Researcher: The target is a histidine phosphatase family protein from Aliidiomarina, possibly a single domain of it. Its site is mostly loops, including the C-terminal tail, flanked by helices.

The target sequence is MAKKRTTVSLIRHGQASFGQKNYDQLSPLGMQQLEHVGAHLAQREEQIDVILRGNLARHEQSVDALLRGYGSSAGSSPDVVEVPEWNEFDHRAVMHAYAQDHAELRAWLANPKPIDTGSRAETQQVMQIFREAVVRWQSGQHDADYAESWPQFLARVDQAWQTTQESIAMHQNVLVLTSGGPISLSVMASLQLPAESLISLNKRLVNGGFTRFLVASEQSSRELLSLNEQQHFGGKFQHLLTYI

The starting minibinder, 94 residues long, is SLSEEERIAKVKEFAERAEANIKKEFGDDFVDNMEYVSQNEYYSEMKFTDKKGNRYRVYLFVDFEEKMLMQIIKNLDGDPYDLDNNLIYPFFLF

Predicted structure:
């Protein structure tokens, strides 16, 4: 039997609220983004053999929107498999743990600024603070502060790949609906990038963008084919291009 | 503890305050033409133009449980690969 190679395409969910439960939903633009992704795949006649997704509401809604845009042109709809290991890491937990040692940040998180005082300078400050919080999380010196430590997150995404590879042995084209963290880790592992690369990669990942890997079903290694494909949001569709 | 109707009213209030802040930040470049495209109990979408004719979209996300607000301003006529044309204004209101 010839070795089977599978293209695994990681797709970042559509623009979404960042909350939990009732507040974890695609925006109207997020719905449009993933409907457009589905239509793009259908127009290119890209076969979808199976869709895997994380279990966040924004992941489920992204798959639903993608399938609406894709339609039934290729025959039957693909199976959709829930893989919770493809979920995002908890950005708020990372920030709050960092704030433990920073009284000013802790006070700001408890009494945040009113919306009518925001500025571009504050965006840069928040991004720098989040970068520092992620460095603390990655350091290994504070693992007990987190429900999911950095090594546990790495292990979870490794498990997501193991589950994916076990379920794709007979498939050629697999989609995975996930989030920026797991996508960034997958790229970092493939290119042997340092932990510091997480934020740099993550901030550029496009909602509805593709990051594709070539995977042999009997091997643990993955080859990066493309990173952050976004050409389907070019030209008259540039209004669909967002990074959050 | 807020009802759906109360959350919708709060989102509208937050959107009006966001408009006021955008007018302040853009100053003389803001053209008084903010239009409210879509709203619900956790989301508001608005649009406006500047003096150069750049079209902007504003996305406002509200999380009443975490007491958080996030605002995104996208310049539709700017370079789509310039992150300054997709500015994030994370605000915490509660």
């Amino acid at each position: 039997m010839a070795k089977k190679r599978t293209t695994v395409s990681l797709i970042r969910h559509g623009q979404a609220s960042f909350g939990q439960k009732n507040y974890d939903q695609l925006s109207p633009l997020g719905m449009q983004q993933l409907e457009h992704v589905g239509a793009h795949l259908a127009q290119r006649e890209e076969q979808i053999d199976v869709i895997l997704r994380g279990n966040l509401a924004r992941h489920e809604q992204s798959v639903d929107a993608l399938l609406r845009g894709y339609g039934s042109s290729a025959g039957s709809s693909p199976d959709v498999v829930e893989v919770p290991e493809w979920n995002e890491f908890d950005h708020r937990a990372v920030m709050h743990a960092y704030a433990q040692d920073h009284a000013e940040l802790r006070a700001w998180l408890a009494n945040p600024k009113p919306i009518d005082t925001g500025s571009r300078a504050e965006t840069q400050q928040v991004m720098q603070i989040f970068r520092e919080a992620v460095v603390r999380w990655q350091s290994g010196q504070h693992d007990a502060d987190y429900a999911e430590s950095w090594p546990q997150f790495l292990a979870r995404v490794d498990q997501a790949w193991q589950t994916t590879q076990e379920s794709i042995a007979m498939h050629q084209n697999v989609l995975v609906l996930t989030s920026g963290g797991p996508i960034s880790l997958s790229v970092m592992a493939s290119l042997q990038l340092p932990a510091e690369s997480l934020i740099s990669l993550n901030k550029r990942l496009v909602n509805g963008g593709f990051t594709r890997f070539l995977v042999a079903s009997e091997q643990s290694s993955r080859e990066l084919l493309s990173l952050n494909e976004q050409q389907h949001f070019g030209g008259k569709f540039q209004h669909l291009l967002t990074y959050i | 503890s807020l009802s759906e109707e109360e959350r919708i009213a709060k989102v509208k209030e937050f959107a009006e305050r966001a408009e006021a802040n955008i007018k302040k930040e853009f100053g003389d470049d803001f053209v008084d033409n903010m239009e409210y495209v879509s709203q619900n109990e956790y989301y508001s979408e608005m649009k406006f133009t500047d003096k150069k004719g750049n079209r902007y979209r504003v996305y406002l996300f509200v999380d009443f449980e975490e007491k958080m607000l996030m605002q995104i301003i996208k310049n539709l006529d700017g370079d789509p690969y310039d992150l300054d044309n997709n500015l994030i204004y994370p605000f915490f209101l509660f």

Modeller: All structures here are computed models, and all binding outcomes are predictions from them. Each round mutates the template, the best design so far, and only an improvement replaces it.

Researcher: Round one makes E66D and Y81H in loops, with Q71M and I72E on strand 4.

Modeller: Predicted binding is improved, and this becomes the template. H81 keeps a backbone hydrogen bond to target R204 and adds a bond to Q230. E72 packs against the target's T242 as well as I244. D66 preserves the salt bridge to target R92, while M71 has no steady contact. The added contacts may explain the gain, but no mutation is isolated.

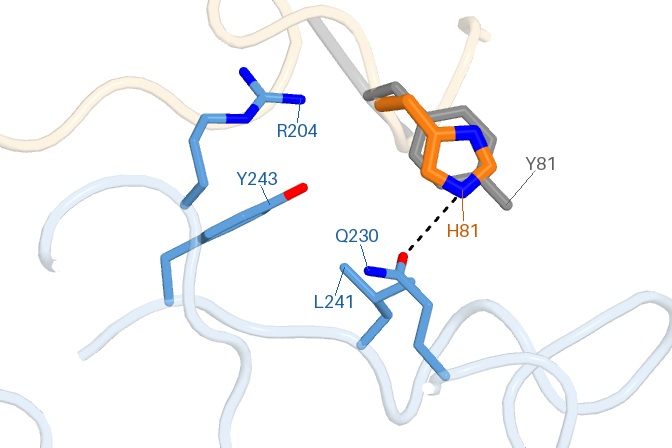
Y81H near target R204 and Q230, with the old side chain gray, the new one orange and target residues blue. Dashes in these pictures mark polar contacts in a single prediction; the text goes by what most predictions agree on, which may be fewer bonds.

Researcher: What about D66W with L69F, on strand 4?

Modeller: Predicted binding is essentially unchanged. W66 trades the salt bridge for packing on target R92 and H96, which may compensate. F69 loses leucine's contact with target I115.

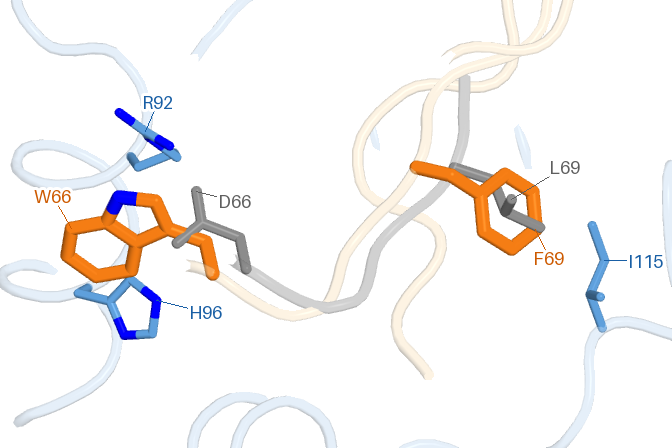
D66W and L69F with target R92, H96 and I115.

Researcher: And Y43F and F61V, on strands 2 and 3?

Modeller: They score far below the template. F61 lies against the target's Q15, A16, S17, S27 and I244, and valine, probably too short, holds none of them. F43 keeps target P28 but loses S27.

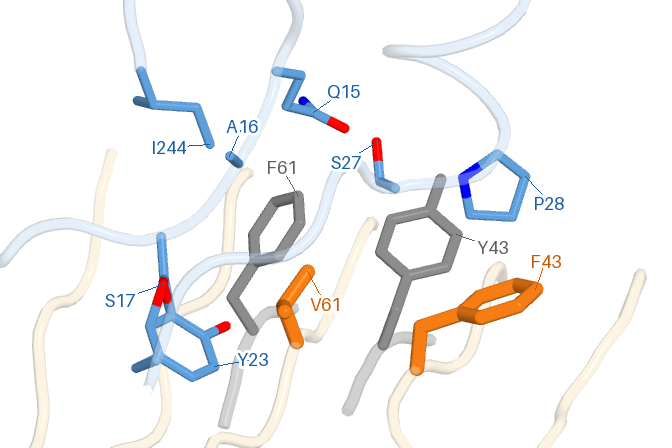
F61V and Y43F with target Q15, A16, S17, S27, P28 and I244.

Researcher: Next is D66E with L93F, near the binder's C-terminus.

Modeller: The pair scores level with the template. E66 keeps the salt bridge. F93 packs on target W108, L109 and P112, a patch leucine only grazes, yet this brings no net gain.

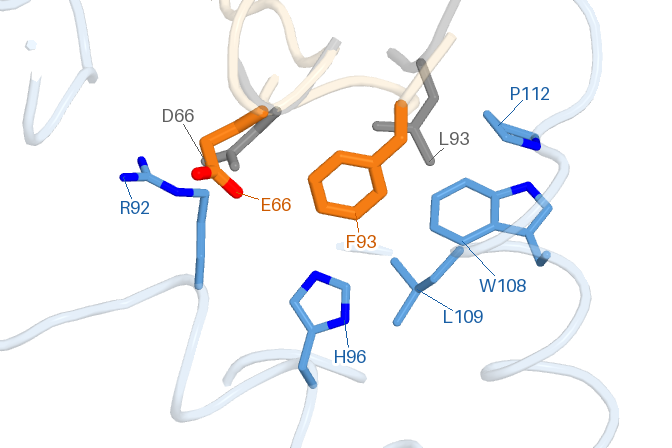
L93F and D66E with target R92, W108, L109 and P112.

Researcher: Round five combines D63P, D66S, M68L and F92T, from strand 3 to strand 5.

Modeller: Predicted binding is sharply reduced. S66 gives up the target's R92 and L68 its F18. P63 picks up target Y23 and T92 reaches P112, apparently too little in return.

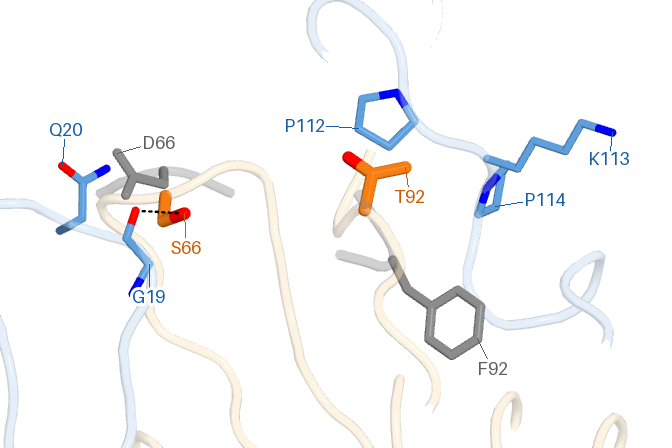
F92T and D66S with target G19, Q20, P112 and K113, the old binder laid onto the new pose.

Researcher: How do F61I, E72S, K74Y and L87F fare, all on strands?

Modeller: They score far below the template, and their placement is too uncertain to read contacts. They replace the F61 ring, the packing of E72 and K74 along the target's tail, and L87's contact with target R120. Any of these could matter.

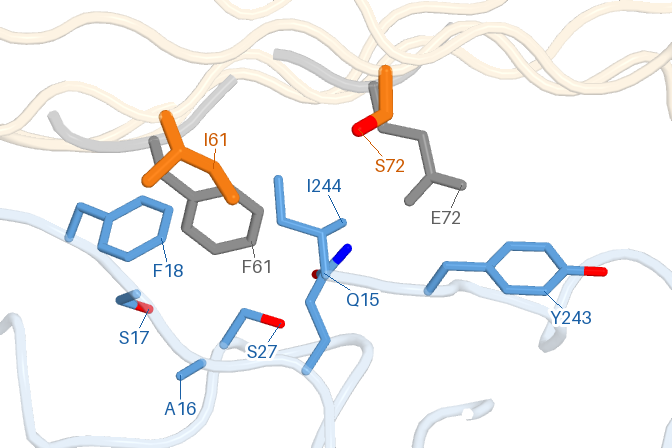
F61I and E72S with target Q15, S17, F18, Y243 and I244.

Researcher: Then Y59F and F61H on strand 3, P80G in a loop and Y89W on strand 5?

Modeller: These are predicted to impair binding severely. H61 touches only target Q15 and F18, and F59 swaps Q15 for T242. G80 loses a backbone hydrogen bond to target Y243, perhaps because glycine loosens the loop. W89 gains one to target T123.

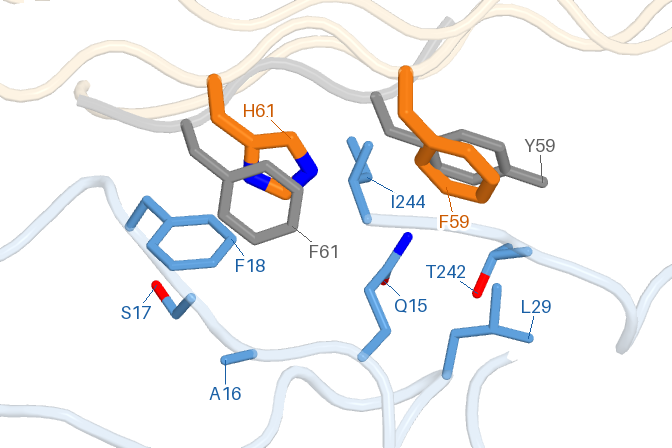
F61H and Y59F with target Q15, F18, L29 and T242.

Researcher: Round eight has E25L on helix 1, Y42F and E65R in loops, and Y89Q.

Modeller: Predicted binding is reduced. L25 loses target S119, and Q89 only brushes the target where tyrosine packs on S119 and R120. R65 keeps target Y23 but drops Q20. F42 still meets target Q25, so the cost may lie with the others.

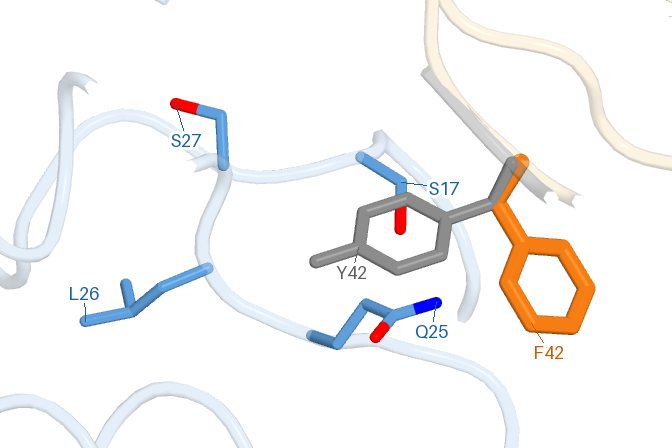
Y42F with target S17, Q25 and S27.

Researcher: What do F61D and the loop mutation L83Y do?

Modeller: They are predicted to diminish binding greatly. D61 hydrogen-bonds to target S17 and the F18 backbone, but a small charged group seems a poor substitute for broad ring packing. Y83 retains target R204 and loses Y243.

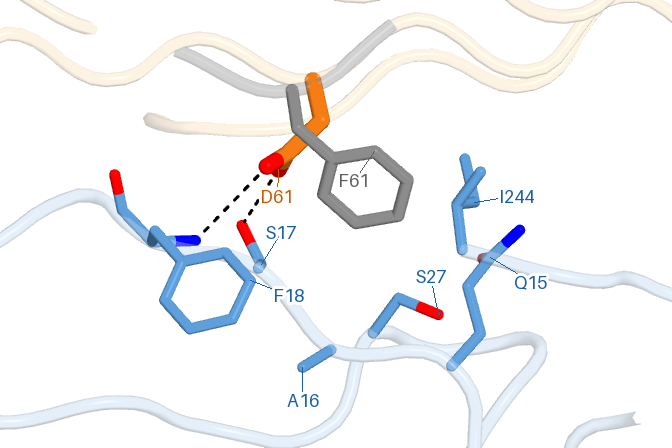
F61D with target Q15, S17, F18 and I244.

Researcher: And D63A with K74Q?

Modeller: This variant scores far below the template. Q74 still bonds to the backbone of target L241 but loses lysine's packing on H239. Position 63 has little contact before or after, so these changes hardly account for so large a drop.

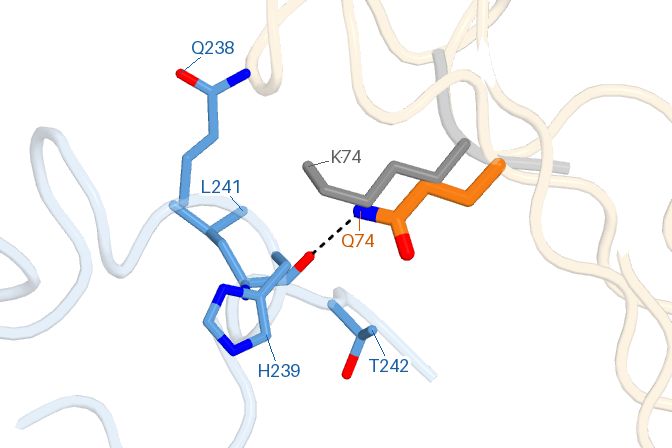
K74Q with target H239 and L241.

Researcher: Round eleven pairs N21G, on helix 1, with N40M, on strand 1.

Modeller: They are predicted to boost binding and are carried forward. M40 packs on target P28, which asparagine does not steadily reach, and a flexible nonpolar chain suits a proline ring. G21 gives up packing on target D116 and G118 and a hydrogen bond to the latter, so these appear dispensable.

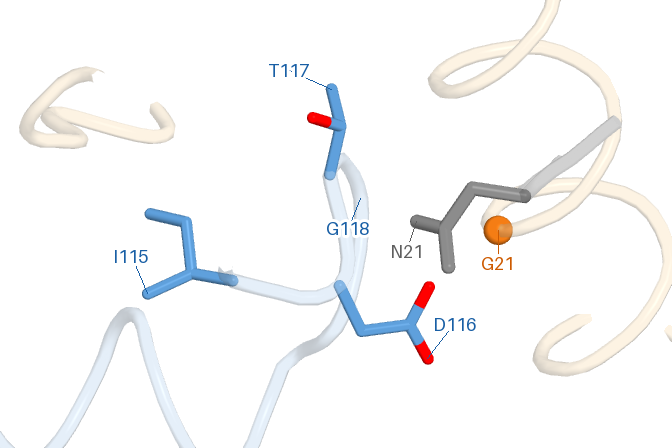
N21G with target D116 and G118.

Researcher: What about S38A on strand 1 and I73R on strand 4?

Modeller: Predicted binding is improved, so both join the template. Position 38 has no steady contact either way, and R73 sits near target R120, a like charge. Neither explains the gain directly. The effect may be indirect, since binder E72 gains hydrogen bonds to target Q15 and the I244 backbone.

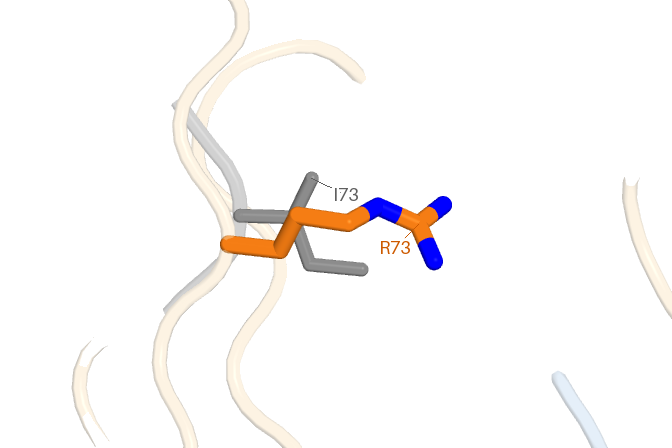
I73R, with no target residue close enough to be drawn.

Researcher: Next come Y42W, D63W, K74L and L87A.

Modeller: They score below the template. The tryptophans add contacts, W42 with target S17, Q25 and S27, and W63 with S17 and F18. However, leucine cannot make K74's hydrogen bonds to the backbone of target Q238 and L241, and A87 loses R120. Those losses plausibly outweigh the additions.

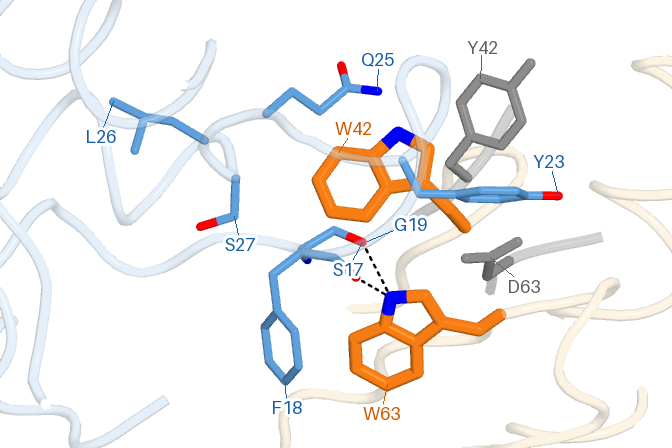
Y42W and D63W with target S17, F18, Y23, Q25 and S27.

Researcher: And F61Y with E72I?

Modeller: Predicted binding is greatly reduced, with no reliable model of how the binder sits. Isoleucine cannot supply E72's side-chain hydrogen bonds, and tyrosine's hydroxyl may crowd the space F61 fills, but both explanations are tentative.

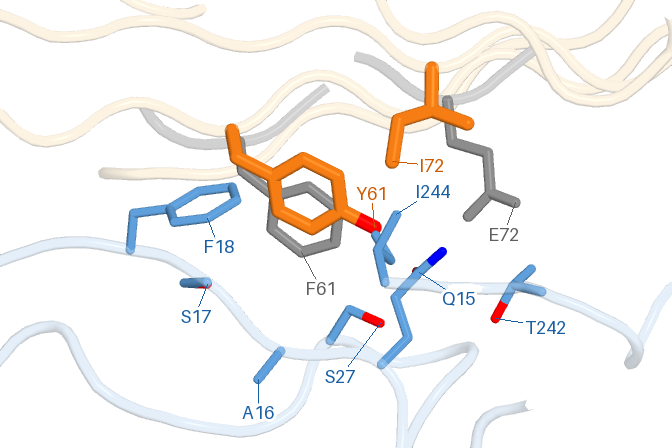
F61Y and E72I with target Q15, S17, T242 and I244.

Researcher: Round fifteen is E4K, on helix 1, with Y59Q.

Modeller: Predicted binding stays about the same. Position 4 remains out of contact. Q59 replaces packing on target Q15 and L29 with a hydrogen bond to Q15, while binder R57 picks up L29, possibly compensating.

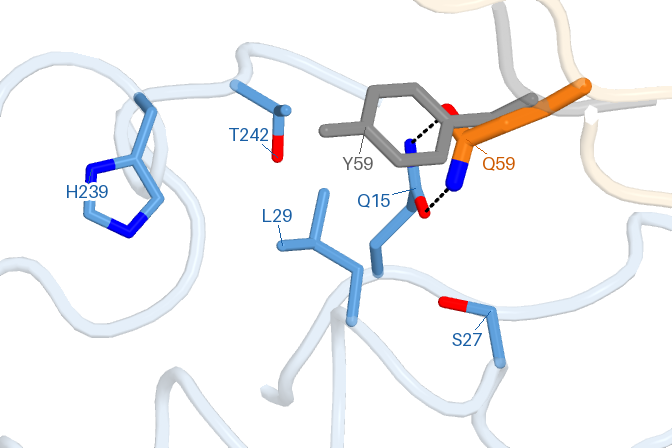
Y59Q with target Q15 and L29.

Researcher: How about D63E and L83K?

Modeller: They score far below the template, and the modelled arrangement is doubtful. In the template, D63 packs on target Y23, and L83 on R204 and Y243. Lysine could be repelled by that arginine, though the longer E63 may also contribute.

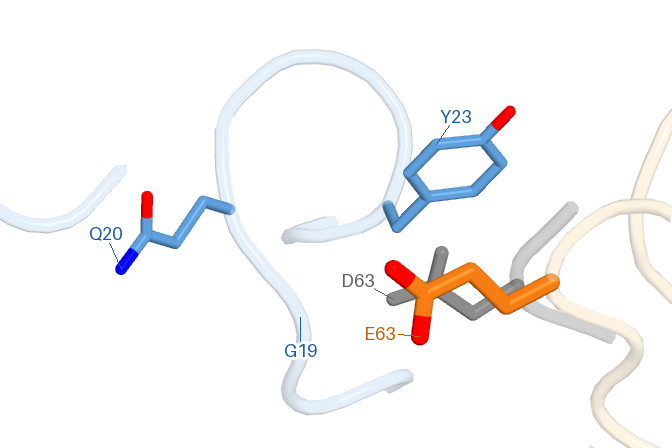
D63E with target G19, Q20 and Y23, the variant laid onto the earlier design's pose.

Researcher: Which design comes out best overall?

Modeller: The one from round twelve, carrying N21G, S38A, N40M, E66D, Q71M, I72E, I73R and Y81H. Its predicted binding is far better than the start's, and its interface is modelled with confidence.

Its sequence is SLSEEERIAKVKEFAERAEAGIKKEFGDDFVDNMEYVAQMEYYSEMKFTDKKGNRYRVYLFVDFEDKMLMMERKNLDGDPHDLDNNLIYPFFLF

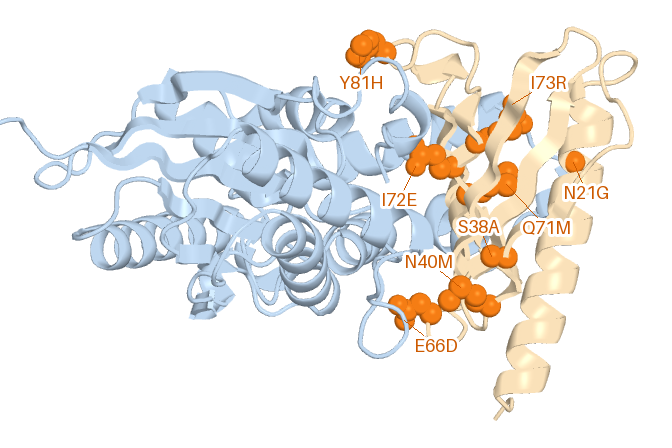
The final complex, with the target pale blue, the binder pale orange and side chains that differ from the start as orange spheres.

Researcher: So what does this target want from a binder?

Modeller: The predictions favor phenylalanine at binder position 61, against target Q15 to S17, S27 and I244. Along the target's tail they favor hydrogen bonding from E72 and K74, with packing from P80 and L83. They also favor a nonpolar M40 on target P28 and a polar H81 beside Q230. Position 66, facing target R92, accepts either acid or tryptophan, and position 59 tolerates glutamine.

They argue against replacing F61, D63, K74 or L83, since every variant doing so scores lower, though always alongside other mutations. Extra aromatic contacts, as at 42 or 93, bring no net predicted gain in the combinations tried.